The target is bis(5'-nucleosyl)-tetraphosphatase [asymmetrical] from Candidatus Jorgensenbacteria.

Target sequence: METEVCAGVIIYRRTRSGIKFLLLYHGGRYWNFPKGHATEGEKSFAAAIREVREETGLGQSDMRFLDWFRVQDRFVVVKNHKEVLKVVSYYLAETANPRVKISKEHQGYGWFLCRDALHFLIHQNLRTNLKRACDIIAKRYPENEDTQRTGKIAN

Starting binder, a nanobody numbered sequentially from its first residue: QVQLQESGGGLVQAGGSLRLSCAASGTTSGIVQSGWYRQAPGKEREFVATIVRVGVTAYADSVKGRFTISRDNAKNTVYLQMNSLKPEDTAVYYCAVIVKGSSPRTYWGQGTQVTVSS

Structure prediction before any mutation:
């Protein structure tokens, strides 16, 4: 069974109104994190950094990664009458740079509080991954608690 | 399943206003997100505005402050109020909805033409 490897980054920034997460609007269909396919021989972390730069204009120097954070989605799809295992890895990073230059392939972006981002993500696995990130970041920066508490993630 | 009927497009001078409507019918109870998209000649379809069931909105940078998305839940209708229109807003405007399920689906309207003359 062939395997397709994708990688992306859950990107957040701290704001006066709370901790906000970056979502991109993909192809007129859904909101997602910045992500894309790894090229041949490319490690998933390198692919994530490259895809974020291509899709958002944010480079590695714009991002501060939480080194221990990595979540994966694994699922099987049928493609050209063959089963393909898809593996999508997500890393977690802070940026201080709110400027996003979306690629031609995306039609929009936004910075959302966790509670709002959860409403835009239609796939349950993406919501689960965001909830994990939100919980970690809320513990890390408790000074934003009042804003996040009034619109908290349902856990 | 879900049918979308758009209305309110037309020709307007720059600086003018239009209000687009998108009436949803059929099995509408599963709609979790509604939005407006546009496609200018020779360009790809782009996001304009969206509203989720709980009322949170998002806008493309190019329309922030000029366009307002709203919803009338009793009528299953989504609106796009477009103010301070510019020639670059000229496009076919599409309504779309996302229906929740085991495999979420997007339904699209047929589009309505908006033309902004200079």
């Amino acid at each position: 069974m062939e395997t397709e490897v994708c990688a992306g980054v859950i990107i957040y920034r701290r704001t006066r109104s709370g901790i906000k997460f970056l979502l991109l609007y993909h192809g007129g269909r859904y909101w997602n994190f910045p992500k894309g396919h790894a090229t041949e021989g490319e490690k998933s972390f390198a692919a994530a950094i490259r895809e974020v730069r291509e899709e958002t204009g944010l480079g590695q120097s714009d991002m501060r990664f939480l080194d221990w954070f990595r979540v994966q989605d694994r699922f099987v799809v049928v493609k050209n009458h063959k089963e393909v295992l898809k593996v999508v890895s997500y890393y977690l990073a802070e940026t201080a740079n709110p400027r996003v230059k979306i690629s031609k392939e995306h039609q929009g972006y936004g910075w959302f509080l966790c509670r709002d981002a959860l409403h835009f993500l239609i796939h349950q696995n993406l919501r689960t991954n965001l909830k994990r990130a939100c919980d970690i970041i809320a513990k890390r920066y408790p000074e934003n608690e009042d804003t996040q508490r009034t619109g908290k993630i349902a856990n | 399943q879900v049918q979308l009927q758009e209305s309110g497009g037309g020709l307007v001078q720059a600086g003018g206003s239009l209000r687009l409507s998108c009436a949803a019918s059929g099995t509408t109870s599963g709609i979790v997100q509604s939005g407006w998209y546009r496609q200018a000649p020779g360009k790809e379809r782009e996001f304009v505005a969206t509203i989720v069931r709980v009322g949170v909105t998002a806008y493309a940078d190019s329309v922030k402050g000029r366009f307002t998305i709203s919803r009338d839940n009793a009528k299953n209708t989504v609106y796009l109020q477009m103010n301070s229109l510019k020639p670059e807003d000229t496009a076919v405007y599409y309504c779309a909805v996302i229906v929740k399920g085991s495999s979420p689906r997007t339904y699209w309207g047929q589009g309505t033409q908006v033309t902004v003359s200079s």

The structures and effects below are computed, not measured: each effect is read from how a structure prediction model scores the interface, and whether any of these proteins really binds is unknown.

## Variant 1: p.Ala58Asp

In comparison to the parent, here the starting binder, the nanobody carrying p.Ala58Asp shows a predicted loss of affinity for the target. Residue 58 is in CDR2. In the parent, the small, apolar Ala58 packs against two aromatic residues of the target, Phe112 and Phe120. The model finds no reliable placement for Asp58, so the new contacts cannot be described. A likely reason for the loss is charge: aspartate brings a negative charge to a spot where alanine met two apolar rings, and nothing in the parent's contacts suggests a partner for it. The parent is kept.

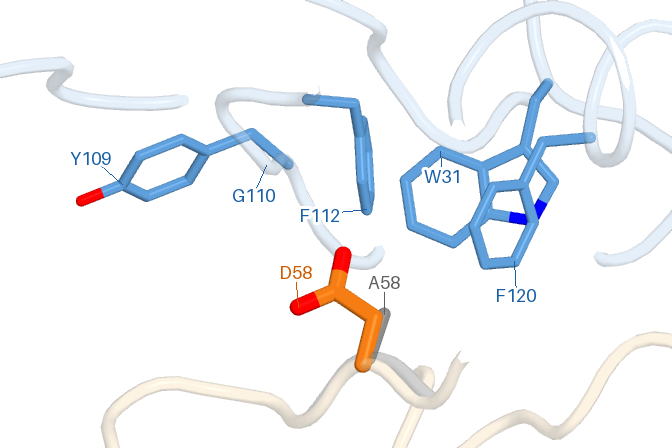
Close-up of p.Ala58Asp laid onto the parent's pose, with the old side chain in gray, the new one in orange and target residues Trp31, Tyr109, Gly110, Phe112 and Phe120 in blue. In every panel, a dashed line is a polar contact in that particular model; a bond that most other predictions lack is treated as absent in the text.

## Variant 2: p.Tyr59Phe + p.Thr106Ile

Binding-wise, the p.Tyr59Phe + p.Thr106Ile variant is predicted to be impaired. Tyr59, at the end of CDR2, has no lasting contact with the target in the parent. Thr106, in CDR3, only grazes target Gly28 and Arg29. Phe59 loses the tyrosine hydroxyl and Ile106 swaps a polar side chain for a greasy one, but neither is placed with confidence. With so little contact to lose at either position, the parent's interface does not explain the result, and the two mutations cannot be told apart. The parent stays as it was.

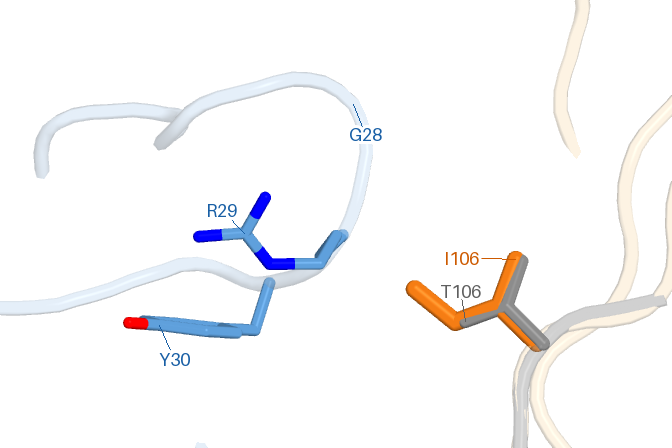
Close-up of p.Thr106Ile laid onto the parent's pose, with target residues Gly28, Arg29 and Tyr30.

## Variant 3: p.Val54Arg

Change: p.Val54Arg. Predicted effect on the binder's hold on the target: tighter. Val54, in CDR2, packs on target His119 in the parent. Arg54 keeps that contact, adds packing on target Arg115 and forms a salt bridge with target Asp116. The charge pairing with Asp116 probably accounts for much of the gain, enough to outweigh the nearby like charge of Arg115.

Other contacts move too. The side chain of Gln33 now hydrogen-bonds to the backbone of target His119 and Phe120, and Val56 reaches target Phe112. In exchange, Phe47 loses a backbone-to-backbone hydrogen bond with target Gln107, and Trp108 no longer packs on target Gly28. This variant becomes the new parent.

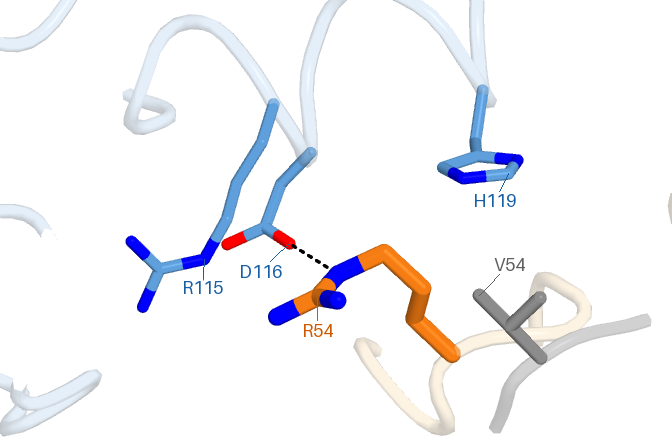
Close-up of p.Val54Arg with target residues Arg115, Asp116 and His119.

## Variant 4: p.Gln33Arg

When p.Gln33Arg is introduced into the parent, predicted binding to the target declines sharply. Gln33 is in CDR1, and its side chain hydrogen-bonds to the backbone of target His119 and Phe120. The model gives no dependable position for Arg33, so those bonds cannot be assumed to survive. Arginine is longer than glutamine and carries a full positive charge, and the site may have no good place for either the extra length or the charge. The parent carries on unchanged, with Gln33.

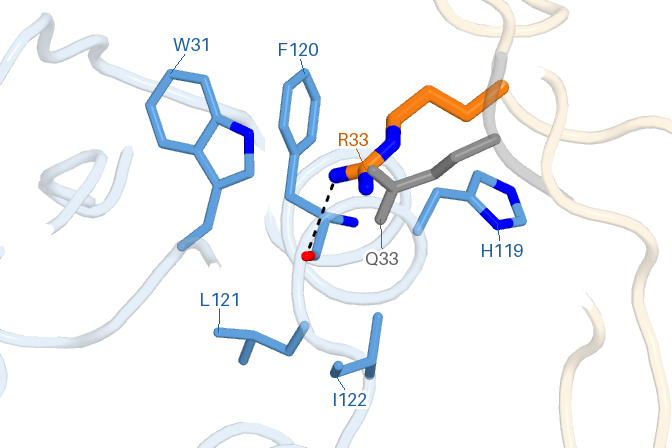
Close-up of p.Gln33Arg with target residues Trp31, His119, Phe120, Leu121 and Ile122.

## Variant 5: p.Thr28Ile

In comparison to the parent, the binder carrying p.Thr28Ile shows essentially no predicted change in affinity for the target. Thr28 is in CDR1 but has no stable contact with the target, and neither does Ile28. A polar side chain gives way to an apolar one away from the interface, which probably explains why so little happens. The parent keeps Thr28.

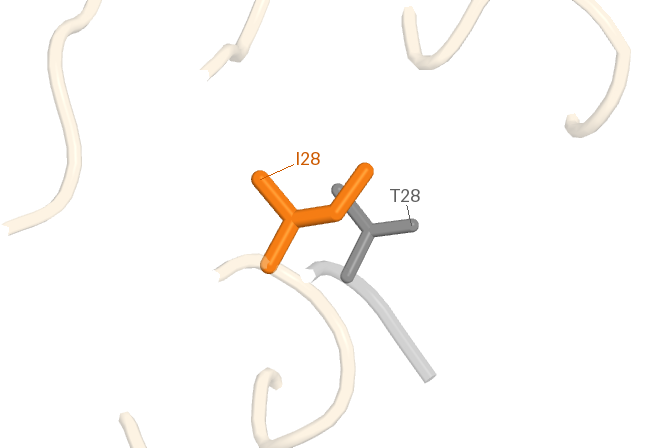
Close-up of p.Thr28Ile, with no target residue close enough to be drawn.

## Variant 6: p.Val52Pro

Binding-wise, the p.Val52Pro variant is predicted to be strongly impaired. Val52 is in CDR2, where its apolar side chain packs on target His119 and Phe120. Pro52 has no trustworthy placement. Proline is apolar too, so polarity is not the obvious problem; its ring stiffens the backbone, which may disturb how this loop presents itself. The parent retains Val52.

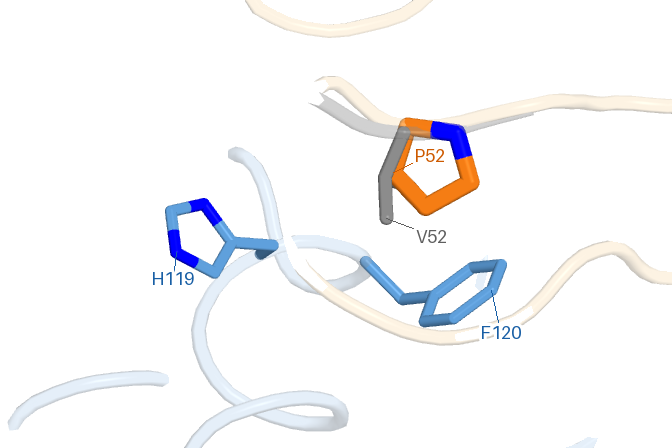
Close-up of p.Val52Pro laid onto the parent's pose, with target residues His119 and Phe120.

## Variant 7: p.Thr57Pro + p.Ser103Glu

Change: p.Thr57Pro + p.Ser103Glu. Predicted effect on the binder's hold on the target: much looser. Thr57, in CDR2, makes only marginal contact with target Phe112 and Phe120, and Ser103, in CDR3, has no steady target contact at all. One mutation introduces a rigid residue and the other a negative charge, yet the model is unsure where either new side chain sits. The size of the loss goes beyond what these slight contacts explain, and it cannot be assigned to one mutation. The parent is not replaced.

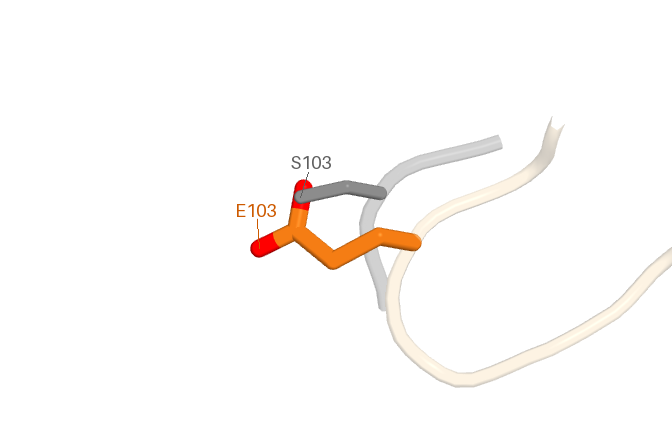
Close-up of p.Ser103Glu laid onto the parent's pose, with no target residue close enough to be drawn.

## Variant 8: p.Val52Tyr

When p.Val52Tyr is introduced into the parent, predicted binding to the target declines sharply. The starting point is again Val52 and its packing on target His119 and Phe120. Tyr52 offers an aromatic ring, but its pose is too uncertain to read contacts from. The ring also carries a polar hydroxyl, which may be poorly accommodated where valine made an apolar contact. Val52 remains in the parent.

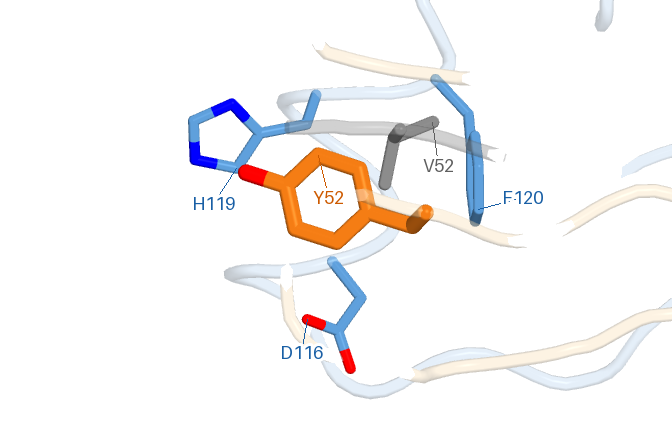
Close-up of p.Val52Tyr with target residues Asp116, His119 and Phe120.

## Variant 9: p.Ala58Val + p.Pro104Ala

In comparison to the parent, the binder carrying p.Ala58Val + p.Pro104Ala shows a large predicted loss of affinity for the target. In this parent, Ala58 packs on target Trp31, Phe112 and Phe120, while Pro104, in CDR3, packs on target Ile122. Val58 is bulkier and Ala104 is smaller, and neither is confidently placed. Crowding at 58, lost contact at 104 or both could be responsible; the pair does not separate them. Both original residues stay in the parent.

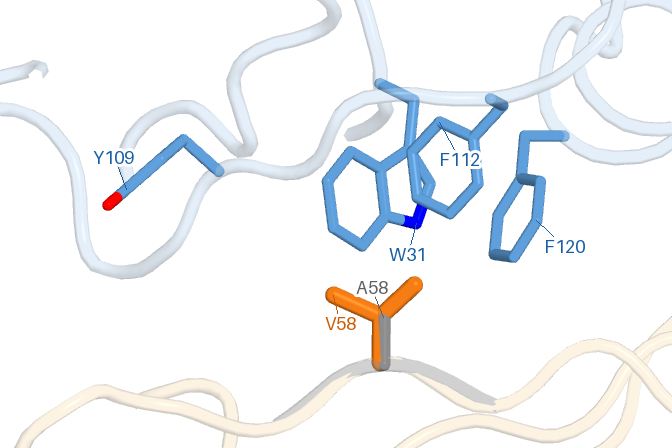
Close-up of p.Ala58Val laid onto the parent's pose, with target residues Trp31, Tyr109, Phe112 and Phe120.

## Variant 10: p.Val52Ile

Binding-wise, the p.Val52Ile variant is predicted to be improved. Val52 packs on target His119 and Phe120; Ile52 keeps both contacts and adds target Asp116. Isoleucine is slightly larger and just as apolar, so the gain plausibly comes from filling more of the space here. There is a small cost, as Arg54 no longer packs on His119. This variant is the new parent.

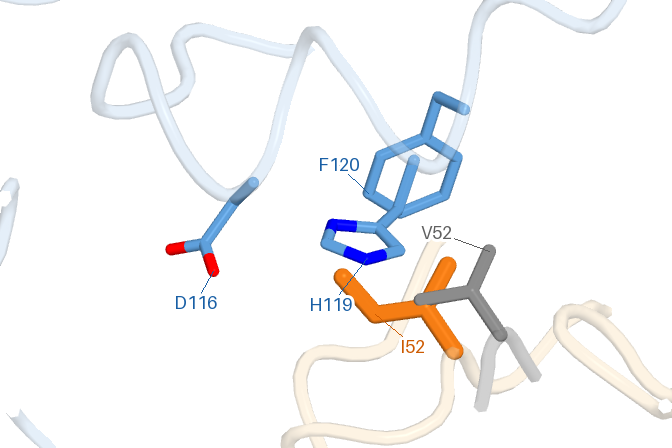
Close-up of p.Val52Ile with target residues Asp116, His119 and Phe120.

## Variant 11: p.Gln33Thr + p.Ile52Phe

Change: p.Gln33Thr + p.Ile52Phe. Predicted effect on the binder's hold on the target: much tighter. The parent's Gln33 side chain hydrogen-bonds to the backbone of target His119 and Phe120, whereas the shorter Thr33 just brushes Phe120. Ile52 packs on target Asp116, His119 and Phe120; Phe52 trades His119 for Phe112 and keeps the other two.

The whole binder shifts on the target. Val32 now packs on His119, and Tyr37 packs on target Tyr25 and hydrogen-bonds to Trp31. Phe47 loses packing and a backbone hydrogen bond to Gln107, and Thr50 loses its contact with Trp31. Phe52's broad aromatic surface between two target phenylalanines may help, but the mutations arrive together, so neither can claim the gain. This variant becomes the parent.

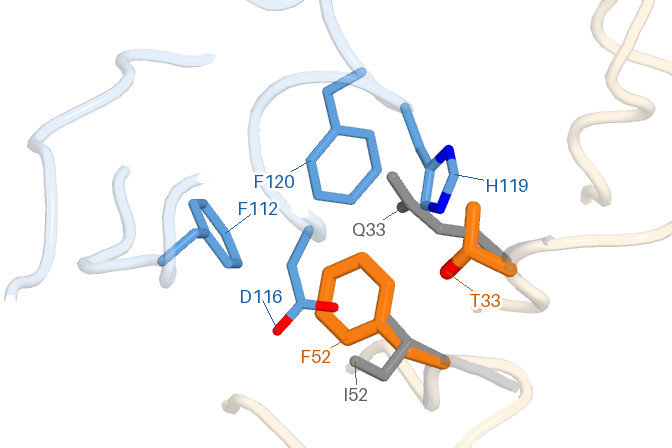
Close-up of p.Gln33Thr + p.Ile52Phe, with the old binder laid onto the new pose and target residues Phe112, Asp116, His119 and Phe120.

## Variant 12: p.Phe52Val + p.Ile98Leu

When p.Phe52Val + p.Ile98Leu is introduced into the parent, predicted binding to the target declines sharply. Phe52 packs on target Phe112, Asp116 and Phe120, but the smaller Val52 keeps only Asp116. In CDR3, Ile98 packs on target Phe120, while Leu98 turns to His119 instead. Thr33 gains packing on Phe120 and Phe47 gains Gly108, without making up the difference. Lost aromatic contact at 52 is a reasonable suspect, though the change at 98 may contribute. The parent holds its place.

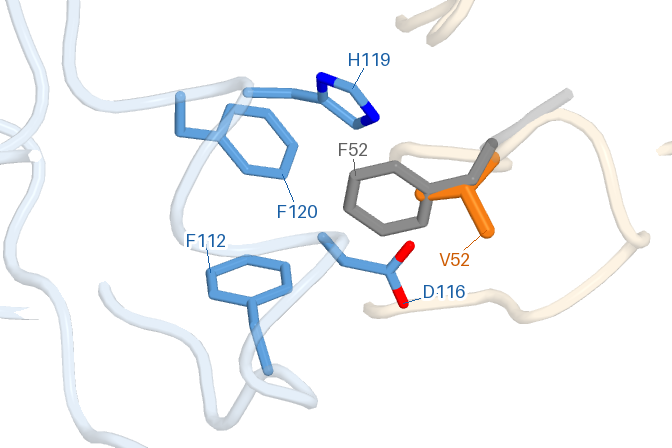
Close-up of p.Phe52Val with target residues Phe112, Asp116, His119 and Phe120.

## Variant 13: p.Val32Ile + p.Phe52Tyr

In comparison to the parent, the binder carrying p.Val32Ile + p.Phe52Tyr shows a large predicted loss of affinity for the target. Val32, in CDR1, packs on target His119, and Phe52 on Phe112, Asp116 and Phe120. Both replacements are close relatives: Ile32 is a little larger, and Tyr52 adds a hydroxyl. The model commits to a position for neither. The added polarity at 52 may be unwelcome beside the phenylalanines, but the pair leaves each mutation's share open. The parent goes forward unaltered.

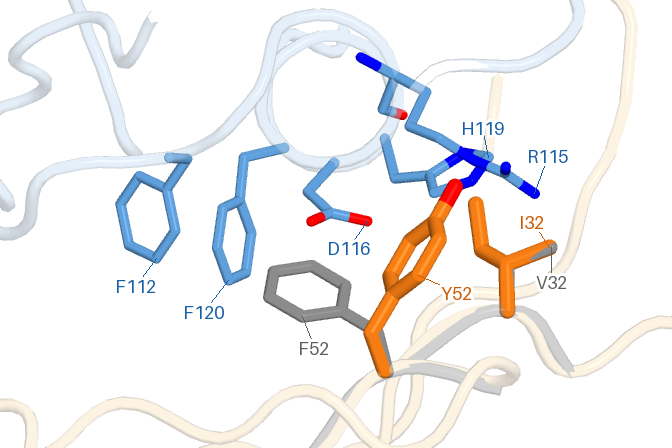
Close-up of p.Val32Ile + p.Phe52Tyr laid onto the parent's pose, with target residues Phe112, Arg115, Asp116, His119 and Phe120.

## Variant 14: p.Phe52Thr + p.Ser102Thr

Binding-wise, the p.Phe52Thr + p.Ser102Thr variant is predicted to be strongly impaired. Phe52 has its packing on target Phe112, Asp116 and Phe120 to lose; Ser102, in CDR3, has only a faint touch on target Arg127. Neither threonine is placed reliably. Thr52 is smaller and more polar than phenylalanine, so it probably cannot replace the aromatic contact, although the pair does not prove that this causes the loss. Phe52 and Ser102 stay.

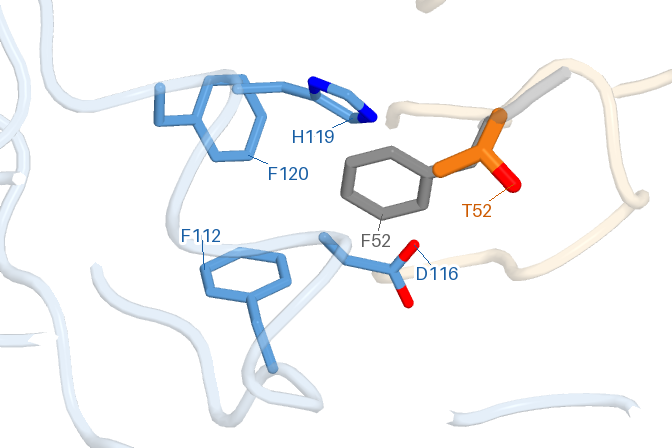
Close-up of p.Phe52Thr laid onto the parent's pose, with target residues Phe112, Asp116, His119 and Phe120.

## Variant 15: p.Thr50Val + p.Ser102Tyr

Change: p.Thr50Val + p.Ser102Tyr. Predicted effect on the binder's hold on the target: neither clearly tighter nor looser. Thr50, in CDR2, packs on target Phe120, and so does Val50. Ser102 barely meets target Arg127; Tyr102 forms a hydrogen bond to it through its own backbone. Thr33 also gains packing on Phe120. These additions bring no clear predicted benefit, and the contacts do not show why. The parent is retained.

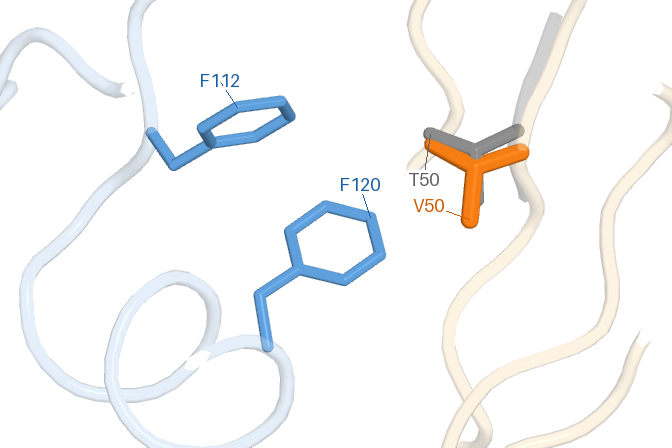
Close-up of p.Thr50Val with target residues Phe112 and Phe120.

## The best design

The best design is the variant with p.Gln33Thr + p.Ile52Phe, which also carries p.Val54Arg. Relative to the starting binder it has Thr33, Phe52 and Arg54, and its predicted binding is far better.

Final sequence: QVQLQESGGGLVQAGGSLRLSCAASGTTSGIVTSGWYRQAPGKEREFVATIFRRGVTAYADSVKGRFTISRDNAKNTVYLQMNSLKPEDTAVYYCAVIVKGSSPRTYWGQGTQVTVSS

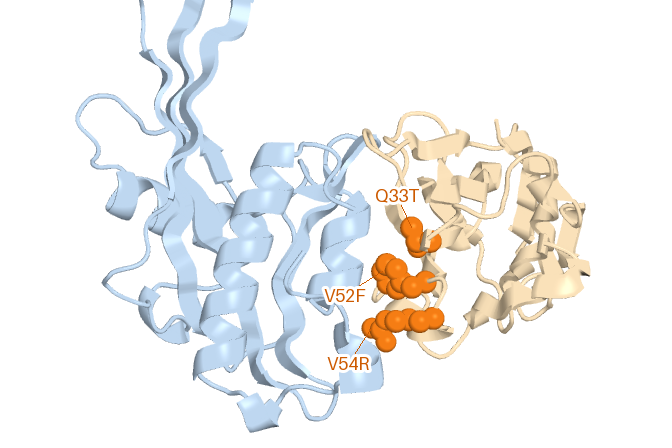
The whole final complex, with the target in pale blue, the binder in pale orange and the side chains that differ from the start as orange spheres.

## What this target wants from a binder

The predictions favor a large, apolar side chain at CDR2 position 52, facing target Phe112, Asp116 and Phe120. Isoleucine improves on valine by itself, and phenylalanine does better still in company with Thr33. Proline and tyrosine are each predicted to hurt when tried alone there, and valine, tyrosine and threonine all appear in losing pairs after Phe52 is in place.

Position 54 favors arginine, which can pair with target Asp116 despite Arg115 nearby. Position 58 favors a small, uncharged residue: aspartate alone is worse, and valine fares badly in a pair. At 33, arginine is best avoided, while threonine belongs to the best design without proven credit of its own. Position 50 appears to accept threonine or valine against Phe120.

Val32, Ile98 and Pro104 supply apolar contacts around the edge and are worth keeping, though their replacements were tried only in pairs. Framework residues Tyr37, Arg45, Phe47 and Asp61 add hydrogen bonds in the final model; none was varied, so their importance is inferred from contacts alone.